Designing a helical minibinder against PhnB

The chosen site on the PhnB protein of Paenibacillus poses a problem of mixed chemistry. Aromatic and aliphatic side chains lie among charged groups and loop backbone, so a binder must cover the nonpolar surfaces while compensating any polar groups it takes out of water.

Target sequence: MAVLRAYIFCDNAREQAEYYARVLKGKIGLVETYGDLAGSDYHDPDRVEHLELHAVGAVFYLADMKGAVRGNAMDLTLEFESDEEAGDVFEALAEGSSVLVPFTSMHWGRMYGRLVDRYGVGWMIATSGQDAADGL

Starting binder, 71 residues: QEEEKIQRKIRLTFALQILAQEVENSSNDGDGGKAKIKKLLLQSLTEKVFKEVDKVDPKEVLKEAEAILKQ

Predicted structure:
Amino acid sequence: MAVLRAYIFCDNAREQAEYYARVLKGKIGLVETYGDLAGSDYHDPDRVEHLELHAVGAVFYLADMKGAVRGNAMDLTLEFESDEEAGDVFEALAEGSSVLVPFTSMHWGRMYGRLVDRYGVGWMIATSGQDAADGL
Amino acid sequence: QEEEKIQRKIRLTFALQILAQEVENSSNDGDGGKAKIKKLLLQSLTEKVFKEVDKVDPKEVLKEAEAILKQ
Repeated sequence: MAVLRAYIFCDNAREQAEYYARVLKGKIGLVETYGDLAGSDYHDPDRVEHLELHAVGAVFYLADMKGAVRGNAMDLTLEFESDEEAGDVFEALAEGSSVLVPFTSMHWGRMYGRLVDRYGVGWMIATSGQDAADGL
Repeated sequence: QEEEKIQRKIRLTFALQILAQEVENSSNDGDGGKAKIKKLLLQSLTEKVFKEVDKVDPKEVLKEAEAILKQ
């Protein structure tokens, strides 16, 4: 069975991962640096080659890559059971972001919002929908 | 021992691929052939690592890659 991992290329993967760890109440696990590979006297030993962020039941991969272009064709979607938890995450991601759809109730009972965060990563935040009972 | 060589190969080739992508990200078409030459040199270095991981020093590989980037 395969497992999906997002790989996010960053101008500063450690800073971005620390932000996501705070927002998503996660933690950074493995961090591999160019110093680990080439020695601590390498001129940029803290540059991140590979980083693993554990959050929201998933593992995100991050790495340093200057000038990465993200585009507008892909978002990371988080679905929560709790409206309150989803709202808290959306609000935290929204700081310094471009909010495309404010986090609000949809006419079918789900909460939903969409934004591009301060690092240019697109997010959709949603709650689990009601069952067919809402088929008025 | 053999697992460490495989990991070194993976990490070095991954790092070189990232640096090659940075050449693309920072280049403009007005550079003529400079970006293309840098990518070819980084690709050649990547092939060396892939074939001869036992014979390469990661520090020297990354120094060579950075020298290519500064050309």

The starting binder meets the site with its first and third helices. Each candidate alters the best design so far and is compared with it. All structures and binding effects here are computed, and none comes from experiment.

1. With E22W and L62M, the modelled interface deteriorates sharply, and the binder cannot be placed reliably. Its Glu22 had formed a salt bridge with the target's Arg47 and a hydrogen bond to the Lys66 backbone, while its Leu62 rested against target Leu37 and Tyr42. Tryptophan cannot supply the negative charge, a plausible cause, although the methionine may also contribute.

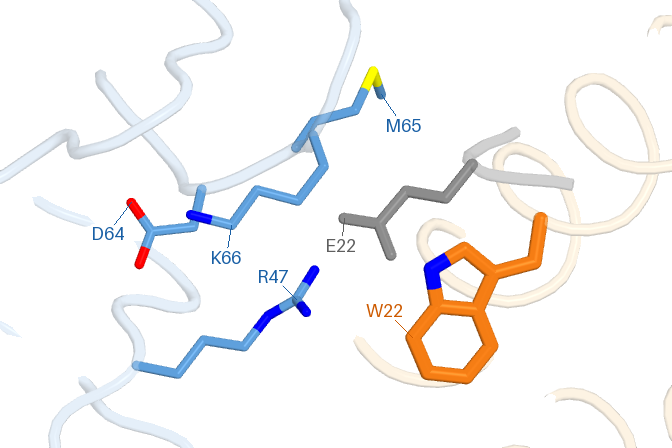
E22W near target Arg47, Met65 and Lys66, laid onto the earlier design's pose, with the old side chain gray, the new one orange and target residues blue. Each close-up shows one of several predicted models, with close polar atoms joined by dashes; some don't hold up in repeat predictions, and the text doesn't count them.

2. P58D and E66P together greatly reduce predicted binding. In the binder's third helix, Asp58 gives up the contact that proline made with target Leu37. Binder Pro66 still touches target His43 but loses the glutamate's hydrogen bond to Tyr42. Proline also lacks the amide hydrogen that a helix normally uses, so local distortion may add to these losses.

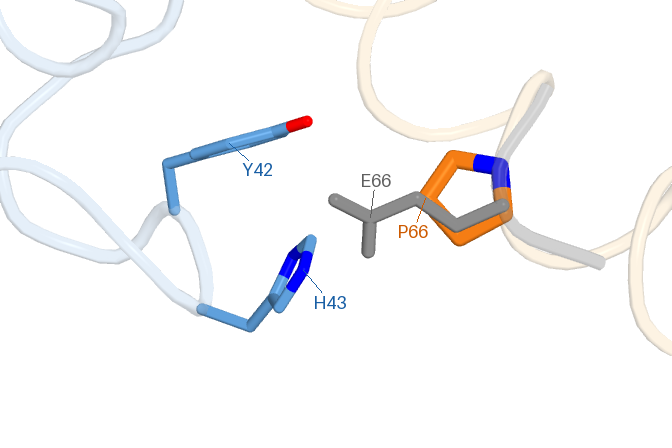
E66P beside target Tyr42 and His43.

3. Predicted affinity falls steeply with A15K and I18A, and no dependable binding arrangement emerges. In the first helix, binder Ala15 had lain against target Tyr34, and binder Ile18 against target Phe9 and Met65. A long, charged lysine may crowd the first spot while alanine underfills the second, but the two effects cannot be separated.

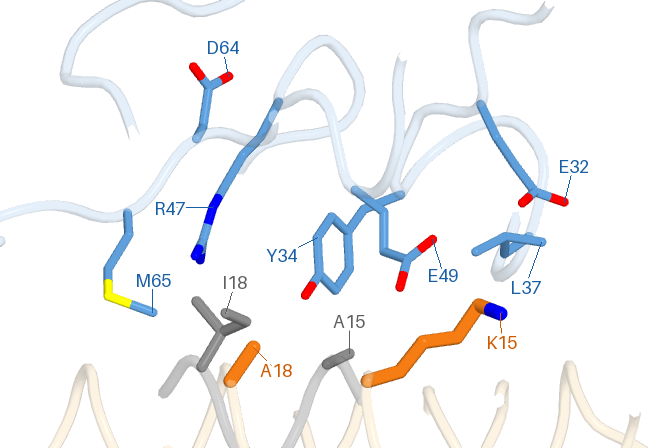
A15K and I18A among target residues including Tyr34, Leu37 and Met65.

4. E66D improves the modelled interface. The binder's glutamate had hydrogen bonded to target Tyr42 and leaned on His43, whereas the aspartate hydrogen bonds to His43. The charge is the same and the side chain is one methylene shorter, which suggests a better reach to the histidine with less flexibility to give up. This candidate becomes the best design so far.

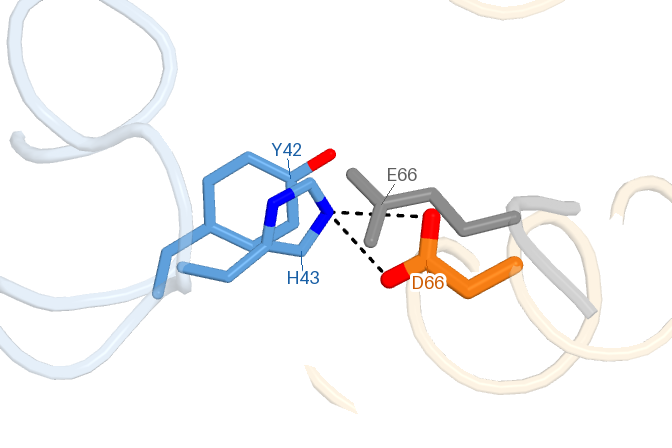
E66D with target Tyr42 and His43.

5. On adding I10Q and L19W, predicted affinity rises. Binder position 10 stays clear of the target with either residue. Binder Leu19 had only grazed target Arg47, but tryptophan lies against both Arg47 and Tyr34, and its broad ring suits aromatic and guanidinium neighbours. Elsewhere, binder Leu62 gains contact with target Tyr34, and binder Asp66 adds a hydrogen bond to target Tyr42 and closer contact with His43, although binder Arg11 loses a salt bridge to target Glu32. Tryptophan is the likelier contributor, but it is not tested alone. Both changes are carried forward.

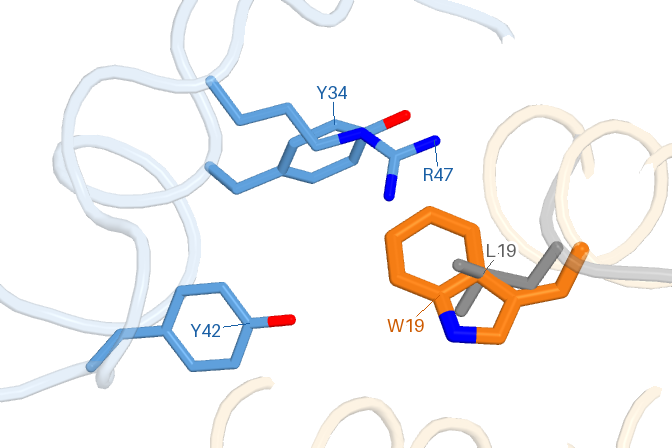
L19W near target Tyr34, Tyr42 and Arg47.

6. The combination R8E, R11M, E22I and D66F leaves predicted binding much reduced, with no trustworthy model of the complex. Binder Arg8 had only brushed target Leu37, but binder Arg11 had paired with target Asp36 and Glu49 and hydrogen bonded to the Thr33 backbone. Methionine cannot reproduce this, and the nonpolar residues at binder positions 22 and 66 likewise remove polar links. Several causes are therefore plausible.

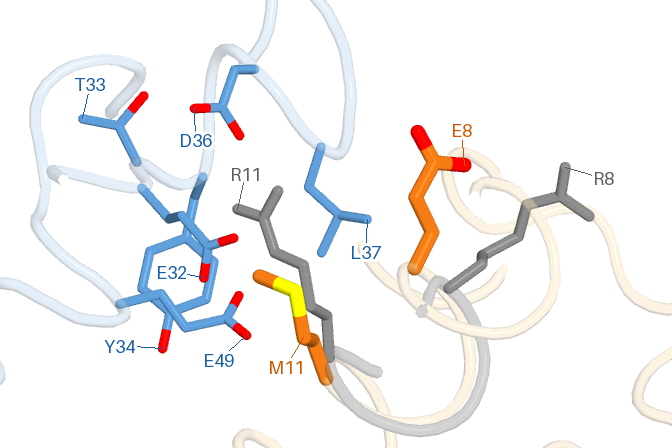
R11M and R8E, laid onto the earlier design's pose, near target Glu32, Thr33, Asp36, Leu37 and Glu49.

7. F14K alone lowers predicted affinity. The binder's phenylalanine had rested against target Tyr7 and Glu49, and the lysine instead hydrogen bonds to Tyr7 and the Glu49 backbone. Binder Arg11 also loses contact with target Glu32. The new bonds apparently do not repay the loss of the ring and the cost of drawing a charged amine from water.

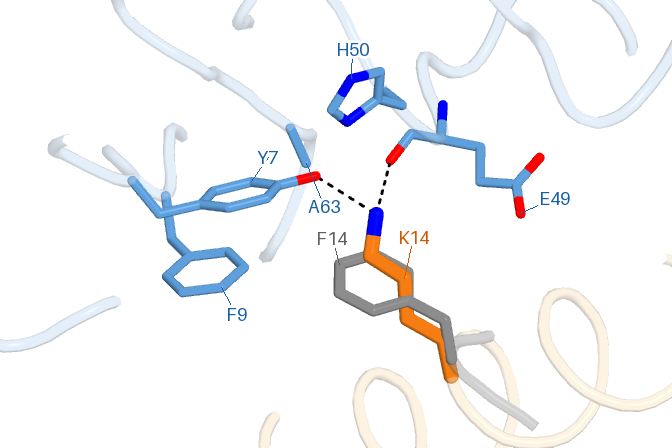
F14K with target Tyr7, Phe9 and Glu49.

8. The modelled interface deteriorates severely under L12W, E22D, N25Y and P58Y, and the binder's position becomes uncertain. Binder Leu12 and Pro58 had both touched target Leu37, where large rings may not fit. Binder Asn25 had hydrogen bonded to the backbone of target Lys66 and Gly67, a task suited to a small amide. Aspartate at binder position 22 keeps the charge but may fall short of target Arg47.

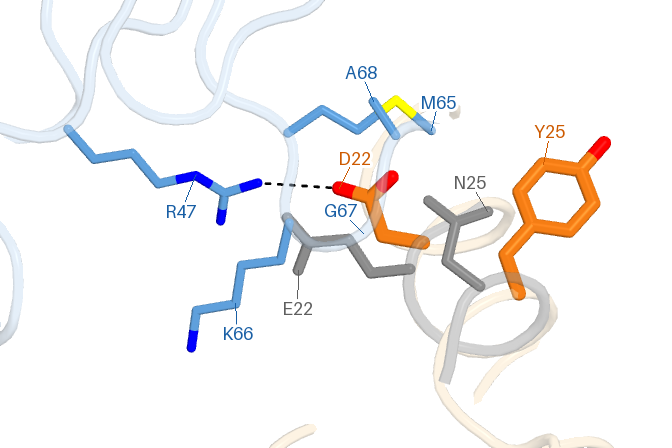
E22D and N25Y beside target Arg47, Met65, Lys66 and Gly67.

9. R8Q, Q21W, E22R and D66T bring a large fall in predicted affinity, without a credible bound structure. Binder Arg22 would put a positive charge where glutamate had paired with target Arg47. Tryptophan adds bulk where binder Gln21 had touched target Met65, and threonine removes the binder's carboxylate beside target Tyr42 and His43. Repulsion is a reasonable suspect, though it is not isolated.

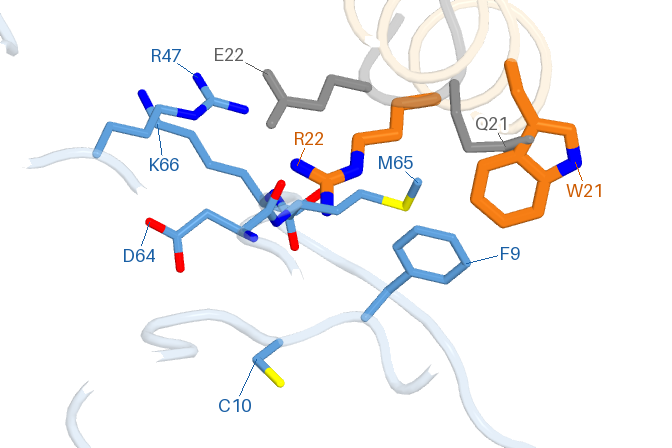
E22R and Q21W, laid onto the earlier design's pose, near target Phe9, Arg47, Met65 and Lys66.

10. Predicted binding is greatly reduced by F14R, E22M, L62E and D66F, which also yield no reliable placement. Charges replace binder Phe14, formerly against target Tyr7, and binder Leu62, formerly against target Tyr34 and Tyr42. Meanwhile, nonpolar groups replace the binder carboxylates that had engaged target Arg47 and His43. Each position probably now mismatches its surroundings.

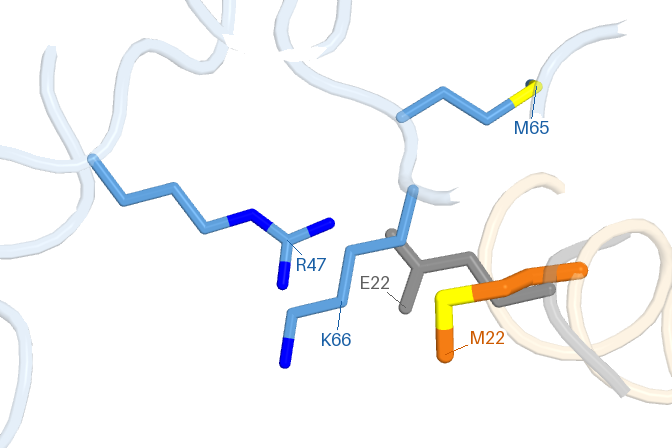
E22M, laid onto the earlier design's pose, beside target Arg47, Met65 and Lys66.

11. With R11A, I18Q, E22D and K59R, predicted affinity drops heavily and the binding geometry is unresolved. Alanine removes binder Arg11's links to the target's acidic patch, and glutamine brings polarity to where binder Ile18 had met target Phe9 and Met65. The other changes preserve charge, but may disturb the binder's salt bridges to target Arg47 and Asp41.

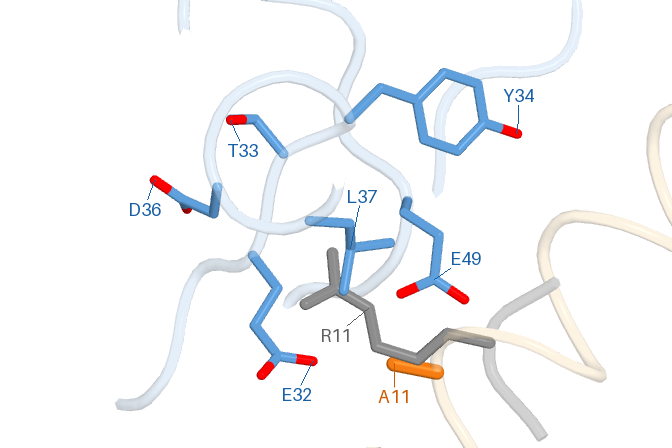
R11A with target Glu32, Thr33, Asp36 and Glu49.

12. R8K, K39L, K63E and K70N improve predicted binding. Binder Glu63 now lies against target Tyr42, which the lysine did not engage, and binder Lys59 settles closer against target Asp41. The new residues at binder positions 8, 39 and 70 make no lasting contact with the target. The added contacts may help, as may the binder's lower positive charge near an acidic site, but no single change can be credited. All four are retained.

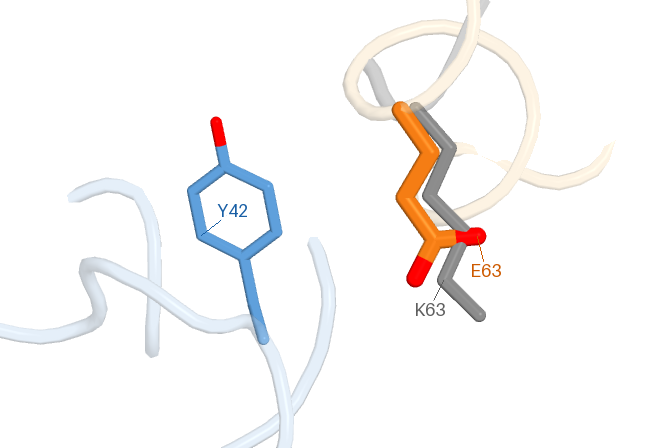
K63E next to target Tyr42.

13. After Q7R and S44A, predicted affinity is essentially unchanged. Binder Arg7 forms a salt bridge with target Glu32, which the glutamine had only skimmed, while position 44 in the binder's second helix stays away from the target. Neither change is kept.

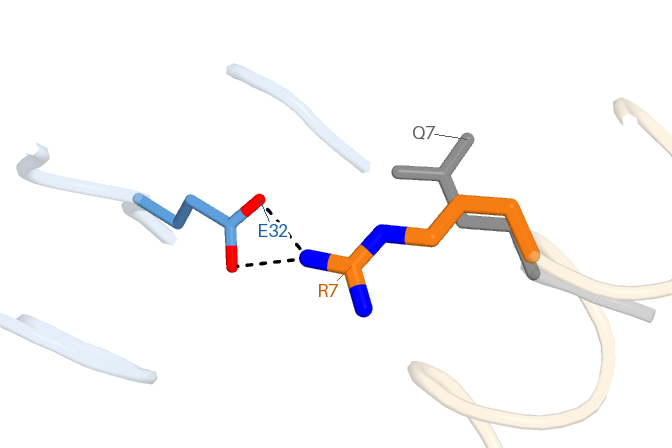
Q7R beside target Glu32.

14. Q7R by itself also leaves predicted binding about the same. The salt bridge to target Glu32 forms again, and binder Glu22 loses contact with target Met65. An ion pair at the edge of a site may gain little over leaving both charges in water. The binder keeps Gln7.

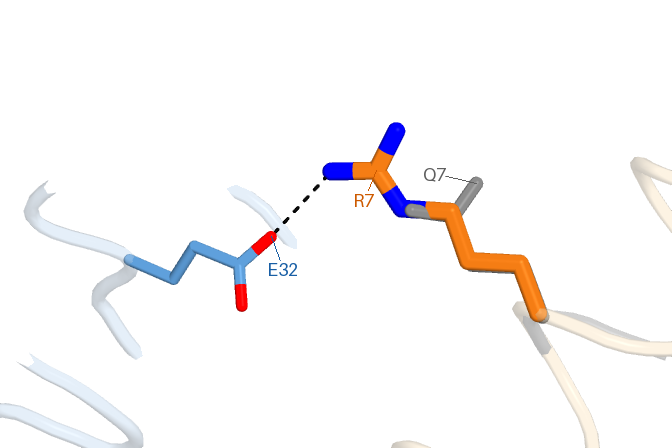
Q7R, as a single change, with target Glu32.

15. F14Y, A15E, N25S and L62Q make the modelled interface deteriorate markedly, and no convincing complex is obtained. All four change the binder's side chains at established contacts. Positions 14, 15 and 62 become more polar where they had met target Tyr7, Tyr34 and Tyr42. Serine at binder position 25 may be too short to replace asparagine's bonds to the backbone of target Lys66 and Gly67.

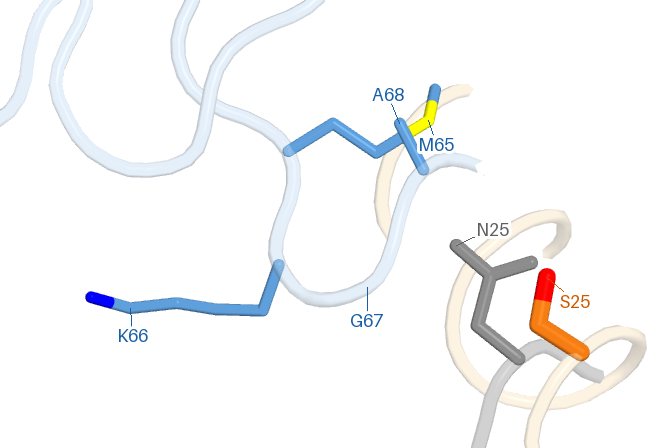
N25S, laid onto the earlier design's pose, near target Lys66, Gly67 and Ala68.

16. Predicted affinity falls with K51A and K59G. Binder position 51 makes no sustained target contact before or after. Binder Lys59, however, had lain along target Ala38, Asp41 and Tyr42 and formed a salt bridge with Asp41, whereas glycine scarcely reaches Ala38. That loss is the likelier explanation, perhaps compounded by glycine's tendency to loosen a helix.

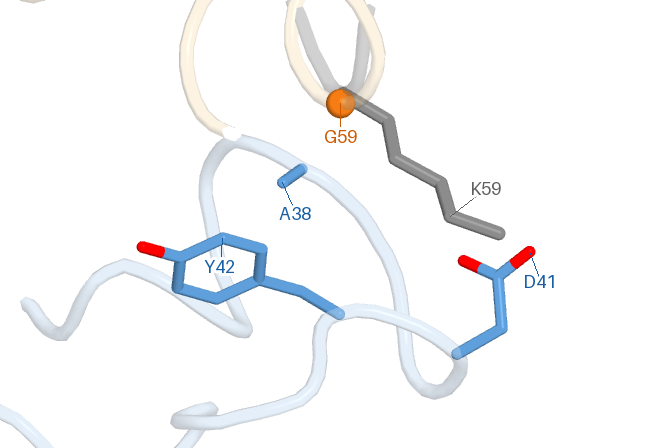
K59G with target Ala38, Asp41 and Tyr42.

17. I18H and D66L reduce predicted binding substantially. Binder His18 still touches target Phe9 and Met65, but offers them a polar ring. Binder Leu66 remains against target His43 while losing the hydrogen bonds to it and Tyr42, and binder Glu63 loses its contact with that tyrosine. A regained salt bridge between binder Arg11 and target Glu32 does not compensate. Staying in contact seems insufficient when the chemistry is mismatched, though either change could dominate.

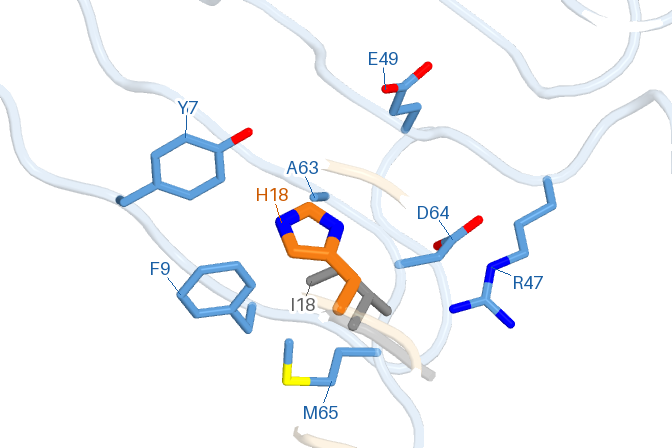
I18H among target Tyr7, Phe9, Arg47 and Met65.

The best design overall is candidate 12, which carries R8K, I10Q, L19W, K39L, K63E, E66D and K70N. Its predicted binding is greatly improved over the starting binder's, and its interface is modelled with confidence.

Final binder sequence: QEEEKIQKKQRLTFALQIWAQEVENSSNDGDGGKAKIKLLLLQSLTEKVFKEVDKVDPKEVLEEADAILNQ

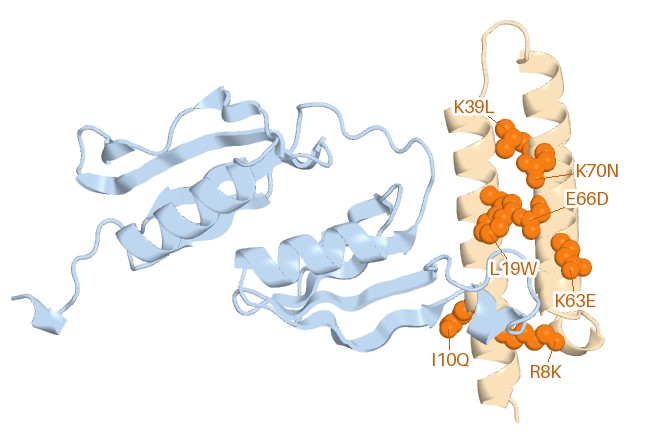
The whole final complex, with the target pale blue, the binder pale orange and side chains that differ from the start as orange spheres.

The predictions favor a first helix with a nonpolar face: binder Leu12 against target Leu37, Phe14 against Tyr7, a small Ala15 against Tyr34, Ile18 against Phe9 and Met65, and a broad Trp19 against Tyr34 and Arg47. Matched polar groups flank this face, with binder Arg11 pairing with target Glu49, Glu22 with Arg47, and Asn25 bonding to the backbone of Lys66 and Gly67.

In the third helix, they favor binder Pro58 against target Leu37, Lys59 paired with Asp41, Leu62 against Tyr34 and Tyr42, Glu63 beside Tyr42, and a short Asp66 hydrogen bonding to Tyr42 and His43. The evidence is most direct for aspartate over glutamate at binder position 66 and phenylalanine over lysine at 14, since the other preferences rest on grouped changes and modelled contacts.

What to avoid, on these predictions, is charge or polarity on the nonpolar face and removal of the matched polar groups. Every candidate that replaces binder Glu22 fares far worse, though always alongside other changes, and an extra salt bridge from binder position 7 brings no predicted gain.